# Fitting a nanobody to a DUF1819 domain-containing protein

How do you cover aromatic and aliphatic side chains without stranding the polar groups between them? That was the problem at this site on a DUF1819 domain-containing protein from Flavobacteriales. Its loops and helices mixed greasy surface with hydroxyls and charges, which are costly to bury without a partner. Every structure and binding effect described here was predicted by computation, not measured.

Target sequence: MVVEKKYKFSFTAASLRTKDLVTVALRKSSKNSDDLELVLGNGKSATGKRLLLELNNWIGTLTKHQINVLQNGSFKSQNEIAFLAVCKYFDFIRDFVIEVIREKYMVFDYELTDGDYLSFFRRKTEFHPEMESLTEITQKKIKQVTFKMLEQAGIINNVKSRIIQPQLLESDTLKVIIEDNPELLKVFLYSDIDIQRLQEAYE

Starting nanobody: EVQLVESGGGLVQPGRSLTLSCAASGSTFSNYQMGWYRQAPGKQRELVAAIRLFTIYYADSVKGRFTISRDNAKNSIYLQMNSLRPEDTALYYCARSKENSPLFAYWGQGTQVTVSS

Here is the predicted structure of the unmutated complex.
């Protein structure tokens, strides 16, 4: 029996947060997280505790080598790994990028429209009944933060014009994704043939 | 400075073939997309074929008849046009993007293709 995994939407409380994710990754071996909670929450312990739990969940999707790039790479590499973690943790974001954005990118269609998002959202509701109970306010928030994270990740140029951007991954990022699962390159808009050829080059 | 030089246009009868060439000067190929556009009189310029890394695109009107290829050693792209039709008559432009941009920014002068009996 195949059961569809429920979508998570807790990214609406965080956005991409690359620098915060790096801070958490560098401090993950610490036995005392109280300082980290206060830093993340800007002095508010309850807010920081919630955010820390969220960011630890994202880091939990990463391999040891991916965590190393997040800790020690350039900001560009760190941002790439942060988005990888979001896509590995949030099936909604991964599916939108692969099924809509990547498909358009492969046919050299670079404008991401409201219609593209709305059509995707409606289609996924058929297979994710938890989406039927979302309020209009929550649906607007999901959309807003989805596009904000795409902008922060450089998948689109900005939330207004929404022009899909080429994804020129750093070599350290490419290596640690191919080691894990080359299919994950799809969240960075690589075609099947691109993935095949890059995988051969890294053997 | 990037310069694009097209060649291979001409007058041909319907059903015949032509090969267009575009030689690029300047920077390396690896981080750019290149493509062929065409513009018929009174029409908007349309993308005919494009290549980015290993990914290739064809407009529906030419799919199965036209083939884009790339020679990185010669810094060139080609458009093999088979089974030409009168509606393929147009000025054909080679185009290249800037680094880190999806949008075509550099254009050749164009080469005329006329398909007529």
């Amino acid at each position: 029996m195949v059961v569809e995994k429920k979508y998570k939407f807790s990214f609406t409380a965080a956005s991409l947060r690359t620098k915060d994710l790096v801070t958490v990754a560098l401090r993950k071996s610490s036995k005392n997280s109280d300082d980290l909670e206060l830093v993340l929450g800007n002095g508010k312990s309850a807010t920081g505790k919630r955010l820390l739990l969220e960011l630890n969940n994202w880091i939990g999707t990463l391999t040891k080598h991916q965590i190393n790039v997040l800790q020690n790479g350039s900001f560009k590499s760190q941002n790439e790994i942060a988005f990888l973690a979001v896509c590995k943790y949030f099936d909604f974001i991964r599916d939108f990028v692969i099924e809509v954005i990547r498909e358009k990118y492969m046919v050299f269609d670079y404008e991401l429209t409201d219609g593209d998002y709305l059509s995707f959202f409606r289609r996924k509701t058929e297979f994710h009944p938890e989406m039927e109970s979302l309020t209009e306010i929550t649906q607007k928030k999901i959309k807003q933060v989805t596009f904000k994270m795409l902008e922060q990740a450089g998948i689109i140029n900005n939330v207004k014009s929404r022009i899909i951007q080429p994804q020129l991954l750093e070599s350290d990022t490419l290596k640690v994704i191919i080691e894990d699962n080359p299919e994950l390159l799809k969240v960075f808009l690589y075609s099947d043939i691109d993935i095949q050829r890059l995988q051969e080059a890294y053997e | 400075e990037v310069q694009l030089v097209e060649s291979g246009g001409g007058l041909v009868q319907p059903g015949r073939s032509l090969t267009l060439s575009c030689a690029a000067s300047g920077s390396t190929f690896s981080n750019y997309q290149m493509g062929w556009y065409r513009q018929a009189p009174g029409k908007q310029r349309e993308l005919v074929a494009a290549i980015r890394l290993f990914t290739i695109y064809y407009a529906d009107s030419v799919k199965g008849r036209f083939t884009i290829s790339r020679d990185n050693a010669k810094n060139s792209i080609y458009l093999q046009m088979n089974s030409l039709r009168p509606e393929d008559t147009a000025l054909y432009y080679c185009a290249r993007s800037k680094e880190n941009s999806p949008l075509f920014a550099y254009w050749g002068q164009g080469t005329q293709v006329t398909v007529s009996s």

Numbering runs sequentially along each chain rather than following an antibody scheme. Swaps were always in the binder, and each candidate was built on the running best, which changed only where I say swaps were kept.

## Asn100→Ile

With Asn100→Ile introduced into CDR3, predicted binding stayed about the same. Asparagine had only grazed target Gln165, Pro166 and Leu168, and isoleucine grazed the first two. The extra hydrophobicity apparently found little to bury.

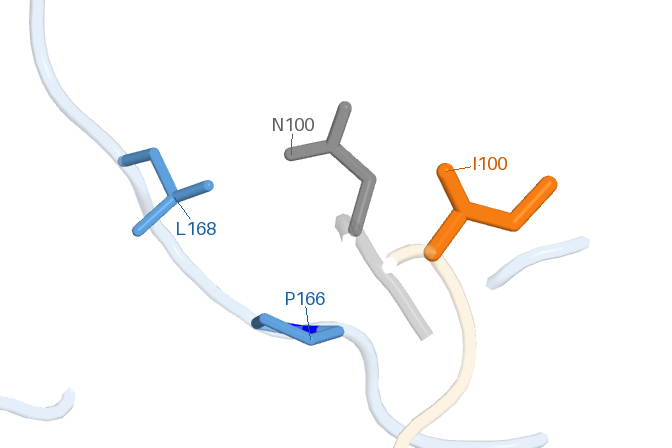
Asn100→Ile, with the old side chain gray, the new one orange, and target Pro166 and Leu168 blue. Here and below, any dashes link polar atoms that lie close in one sampled model; the description keeps to bonds found in a majority of the models.

## Ile51→Pro + Thr55→Ala + Ser101→Tyr

Ile51→Pro + Thr55→Ala + Ser101→Tyr gave a far poorer predicted binder than the running best. No reliable complex emerged. In CDR2, Thr55 had hydrogen-bonded to target Ser191 and Asp194, which alanine's side chain cannot do. The other two positions had made only light contact, although proline could also have distorted the backbone.

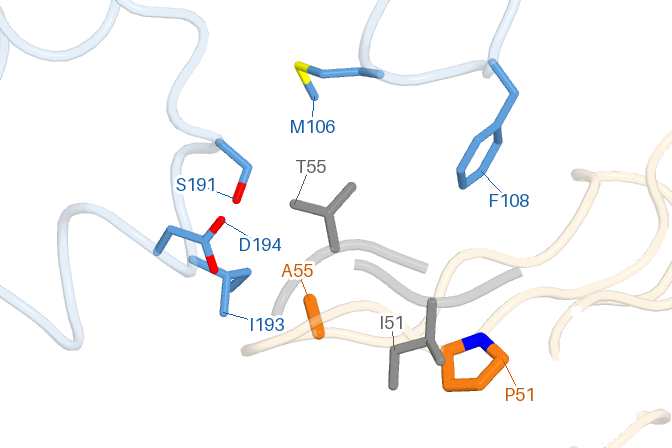
Thr55→Ala and Ile51→Pro, with target Phe108, Ser191 and Asp194.

## Arg52→Asn + Phe54→Leu + Tyr57→Gly

Modelled engagement by the Arg52→Asn + Phe54→Leu + Tyr57→Gly variant waned sharply, leaving its placement uncertain. Arg52 had hydrogen-bonded to target Tyr105 and Tyr110, Phe54 had rested on the target helix around Asp194, and Tyr57 had covered target Val107 and Phe108. Shrinking all three probably stripped away much of the CDR2 contact surface.

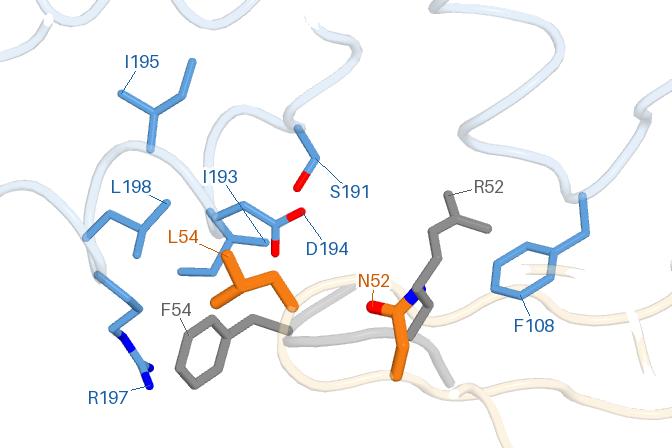
Arg52→Asn and Phe54→Leu laid onto the earlier pose, with target Phe108, Asp194 and Arg197.

## Arg52→Ser

Binding was computed for Arg52→Ser, which hurt it badly. Arginine had lain against target Tyr105 and Phe108 while hydrogen-bonding to Tyr110 and to both the backbone and side chain of Tyr105. Its long stem and flat, donor-rich tip suit such aromatic surroundings. Serine, presumably too short for either job, yielded no dependable bound structure.

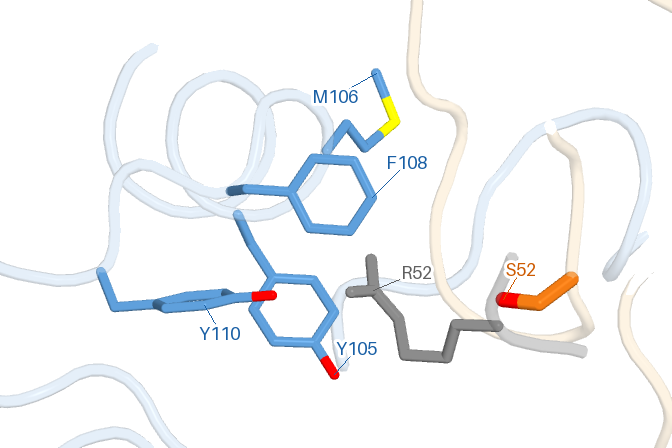
Arg52→Ser, with target Tyr105, Phe108 and Tyr110.

## Phe29→Ser + Asn31→Lys + Ile56→Pro

Computed against the running best, Phe29→Ser + Asn31→Lys + Ile56→Pro came out positive for binding, and all three swaps were kept. Neither new CDR1 residue made steady contact, and Pro56 merely brushed target Ile193.

Elsewhere, framework Leu47 gained packing on target Phe108 as binder Gln33 lost it, and Phe54 traded target Ile193 for Leu198. The binder may have settled differently, but the contacts did not single out a responsible swap.

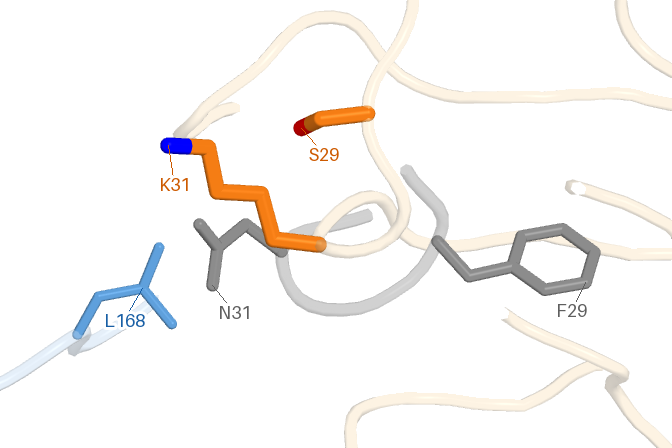
Asn31→Lys and Phe29→Ser, with target Leu168.

## Phe54→Thr

When Phe54→Thr was introduced, predicted binding weakened greatly. Threonine retained the backbone hydrogen bond to target Asp194 and added one from its side chain. However, it packed only on target Arg197, whereas the ring had also covered Asp194 and Leu198. The new bond seemingly could not repay the lost surface.

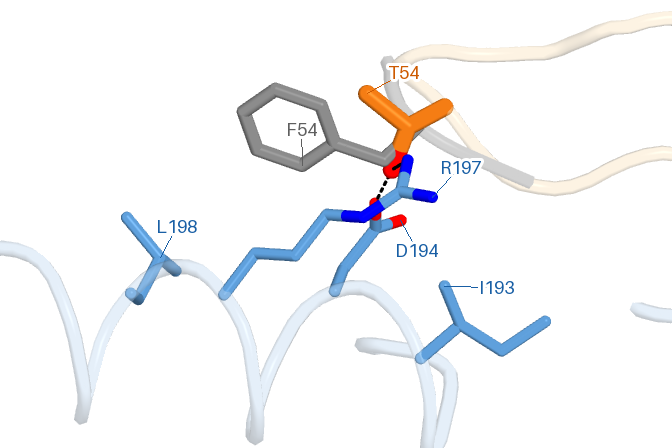
Phe54→Thr, with target Asp194, Arg197 and Leu198.

## Leu103→Phe

Leu103→Phe in CDR3 made a better predicted binder than the running best and was kept. Leucine had scarcely reached target Tyr110, while phenylalanine packed against both Tyr110 and Ile163. Being alone, this swap earned the credit, probably because its broader ring reached hydrophobic surface that had gone unused.

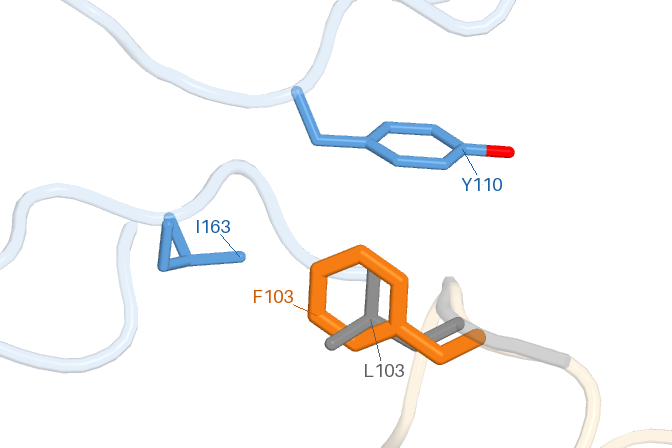
Leu103→Phe, with target Tyr110 and Ile163.

## Ala50→Leu + Leu53→Lys + Phe54→Arg

With Ala50→Leu + Leu53→Lys + Phe54→Arg, computed engagement fell steeply, and no convincing arrangement was found. Leucine may have crowded target Phe108, where Ala50 had fitted. The other swaps put positive charges where nonpolar side chains had met target Tyr190, Asp194, Arg197 and Leu198, possibly inviting repulsion from that arginine.

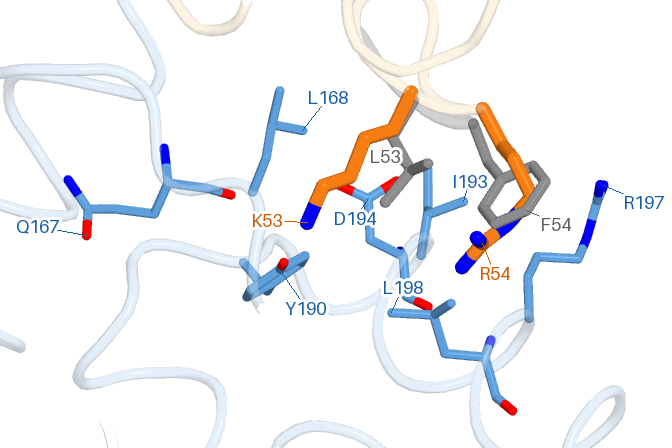
Phe54→Arg and Leu53→Lys overlaid on the earlier pose, with target Tyr190, Asp194 and Arg197.

## Lys31→Val + Arg52→Trp + Phe103→Tyr

Binding was modelled for Lys31→Val + Arg52→Trp + Phe103→Tyr, which hurt it severely. Binder positions 31 and 103 held on to their packing partners. Trp52, though, sat on target Pro166, giving up arginine's packing on Tyr105 and Phe108 and its bond to the Tyr105 backbone. Binder Pro102 also lost a backbone hydrogen bond to target Tyr110. Tryptophan was the likeliest culprit, though it was not tested alone.

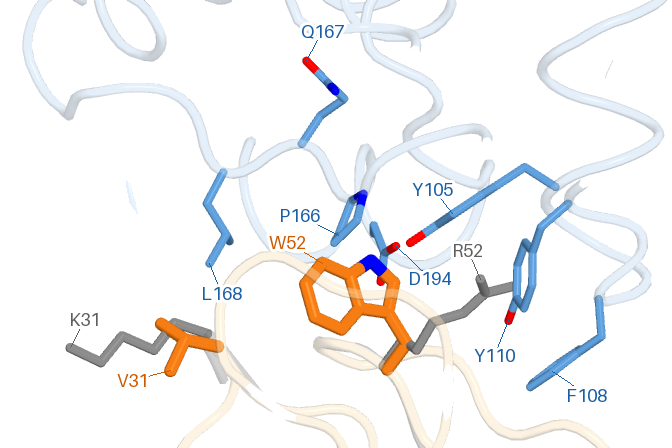
Arg52→Trp and Lys31→Val, with target Tyr105, Phe108, Pro166 and Leu168.

## Gln33→His

Compared with the running best, Gln33→His was roughly flat for computed binding and was not kept. This CDR1 position exchanged a hydrogen bond to target Tyr110 for packing on target Pro166, apparently an even trade.

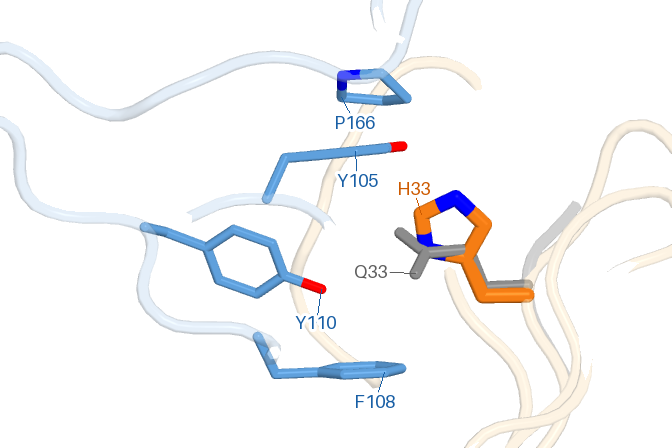
Gln33→His, with target Phe108, Tyr110 and Pro166.

## Lys31→Asn + Gln33→His + Ala105→Asp

Once Lys31→Asn + Gln33→His + Ala105→Asp went in, predicted binding improved, and the set was kept. The restored Asn31 packed on target Leu168, as lysine had by then. His33 now met target Phe108, and binder Asp105 made no steady contact. Binder Pro102 gained target Ile163, while Thr55 lost a backbone hydrogen bond to target Asp194. Since histidine alone had been neutral, the gain presumably needed one or both companion swaps.

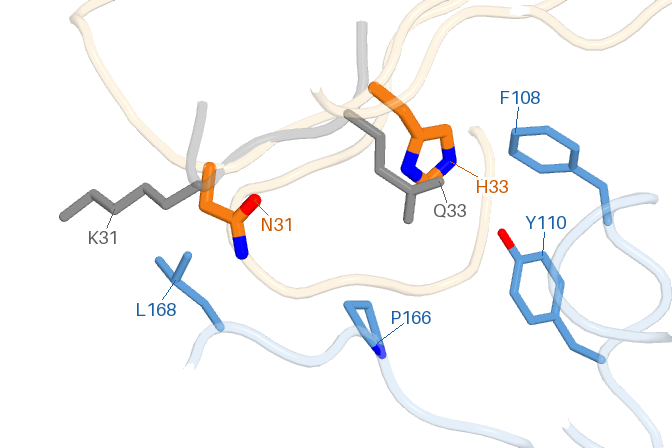
Gln33→His and Lys31→Asn, with target Phe108 and Leu168.

## Arg52→Asp + Leu53→Asp + Pro102→Leu

Arg52→Asp + Leu53→Asp + Pro102→Leu was expected to bind far more poorly than the running best, and it could not be placed reliably. It reversed the charge at binder position 52, put a carboxylate where leucine had touched target Asp194, and removed a well-packed CDR3 proline. Any of these could have contributed.

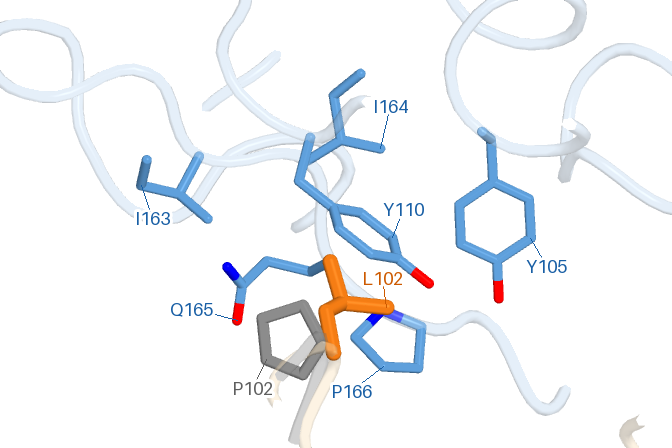
Pro102→Leu laid onto the earlier pose, with target Tyr110, Ile163 and Pro166.

## Pro102→Ser

Predicted engagement by the Pro102→Ser variant waned. Serine preserved the packing and backbone hydrogen bond with target Tyr110, and even added a bond to the backbone of target Ile164. It lost proline's packing on target Ile163 and Pro166, suggesting that the ring's nonpolar surface, and perhaps its stiffness, mattered more.

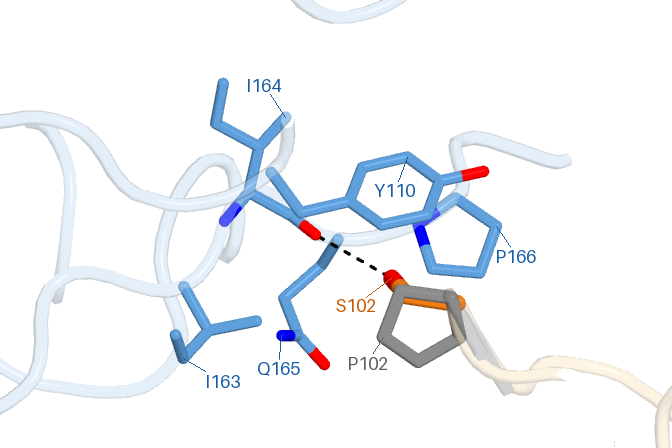
Pro102→Ser, with target Tyr110, Ile163, Ile164 and Pro166.

## Arg52→Trp + Phe54→Gln + Tyr57→Ile

Binding was computed for Arg52→Trp + Phe54→Gln + Tyr57→Ile, which damaged it heavily. There was no trustworthy complex to inspect. Losing arginine's hydrogen-bond network, together with the rings that had covered target Arg197 and Phe108, plausibly left CDR2 with too little to hold.

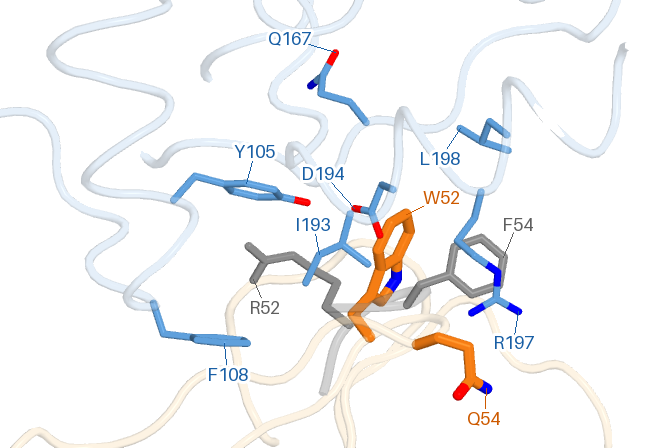
Arg52→Trp and Phe54→Gln superimposed on the earlier pose, with target Tyr105, Phe108 and Arg197.

## Leu53→His + Phe54→Arg + Pro102→Met

Computed against the running best, Leu53→His + Phe54→Arg + Pro102→Met was strongly negative for binding, with the bound geometry unresolved. More polar residues replaced those lying on target Tyr190 and Arg197, and a flexible chain replaced the ring beside target Pro166. Packing may have suffered in both CDR2 and CDR3.

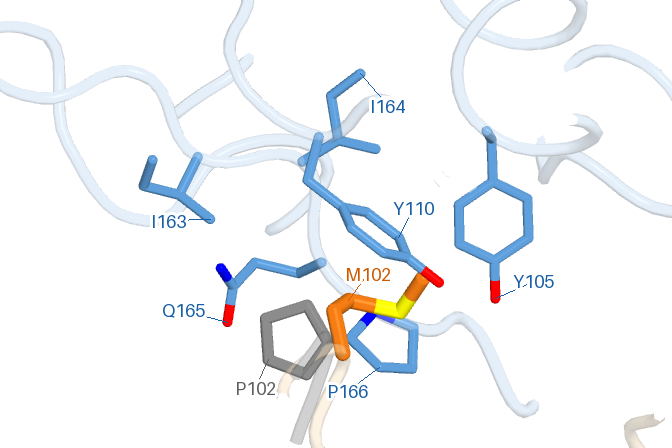
Pro102→Met overlaid on the earlier pose, with target Tyr110, Ile163 and Pro166.

## Ala50→Arg + Tyr57→Asn + Ser101→Arg

With Ala50→Arg + Tyr57→Asn + Ser101→Arg introduced, modelled binding weakened drastically. Arg50 and Asn57 still touched target Phe108, but binder Leu47 and Phe104 no longer packed there. Position 57 also lost target Val107, Pro102 lost target Ile163, and position 101 stayed peripheral. A bulky Arg50 may have wedged the surfaces apart, although the missing tyrosine could matter as much.

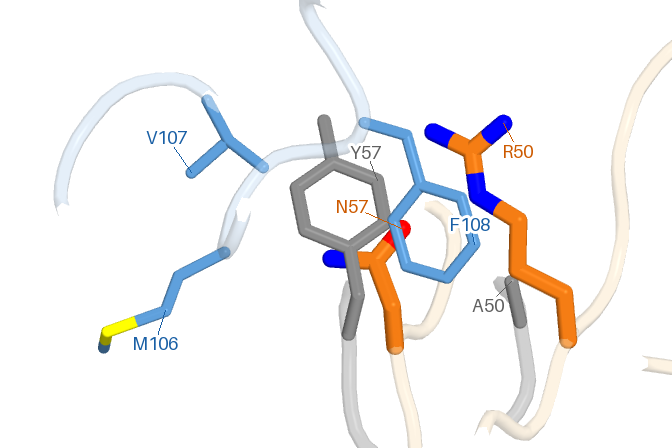
Tyr57→Asn and Ala50→Arg, with target Val107 and Phe108.

## Tyr57→Trp

Tyr57→Trp made a poorer predicted binder than the running best. Tryptophan still covered target Val107 and Phe108, but binder Leu47 lost its packing on Phe108, and binder Phe103 lost target Ile163. Accommodating the larger ring probably nudged other parts of the interface out of place.

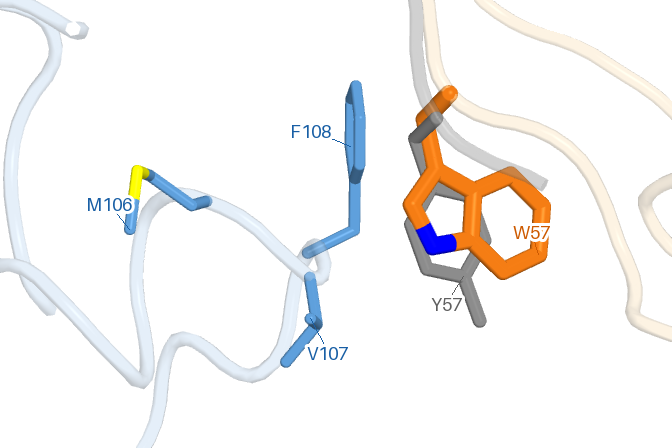
Tyr57→Trp, with target Met106, Val107 and Phe108.

## Phe54→Gln

Computed engagement by the Phe54→Gln variant dropped sharply. Glutamine retained the backbone bond to target Asp194 and both packed on and hydrogen-bonded to target Arg197. Packing on Asp194 disappeared, however, as did that of binder Leu53 on target Tyr190. As with threonine, an added polar contact seemed a poor substitute for the ring.

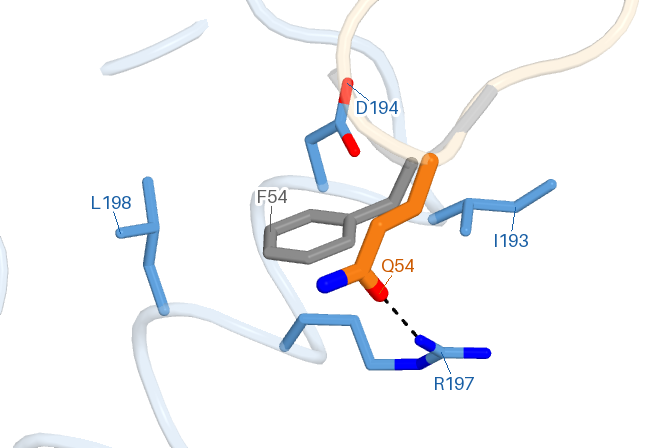
Phe54→Gln, with target Asp194, Arg197 and Leu198.

## The resulting design

The overall best carried Phe29→Ser + Gln33→His + Ile56→Pro + Leu103→Phe + Ala105→Asp. It was predicted to bind far better than the starting nanobody, with a confidently modelled interface.

Final sequence: EVQLVESGGGLVQPGRSLTLSCAASGSTSSNYHMGWYRQAPGKQRELVAAIRLFTPYYADSVKGRFTISRDNAKNSIYLQMNSLRPEDTALYYCARSKENSPFFDYWGQGTQVTVSS

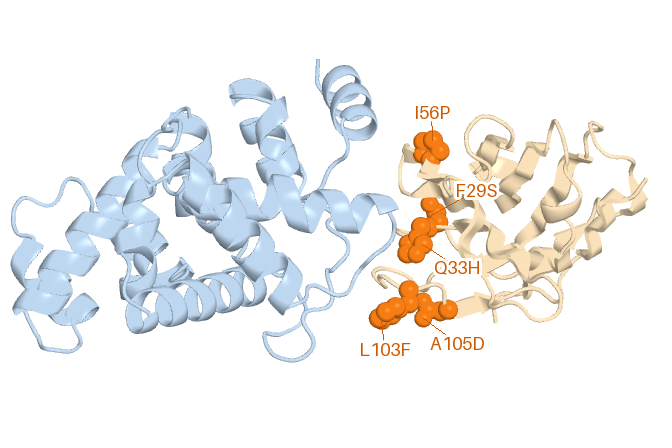
The final complex, with the target pale blue, the binder pale orange, and side chains that differ from the start as orange spheres.

## What this target wants from a binder

The predictions favored preserving the contact residues of CDR2. That meant arginine at 52 to bond and pack among target Tyr105, Phe108 and Tyr110, phenylalanine at 54 against target Asp194 and Arg197, and tyrosine at 57 over target Val107 and Phe108. A small Ala50, nonpolar Leu53 and hydrogen-bonding Thr55 also looked worth retaining, though they were only changed in combinations.

In CDR3, the models preferred proline at 102 and phenylalanine at 103 on the target's hydrophobic patch around Ile163. They also favored keeping target Phe108 surrounded, with binder His33, Leu47 and Phe104 contributing in the final design.

They argued against replacing binder Arg52, enlarging Tyr57, or trading the rings at 54 and 102 for polar side chains. At those two positions, every swap that gained a hydrogen bond also lost packing, and predicted binding fell.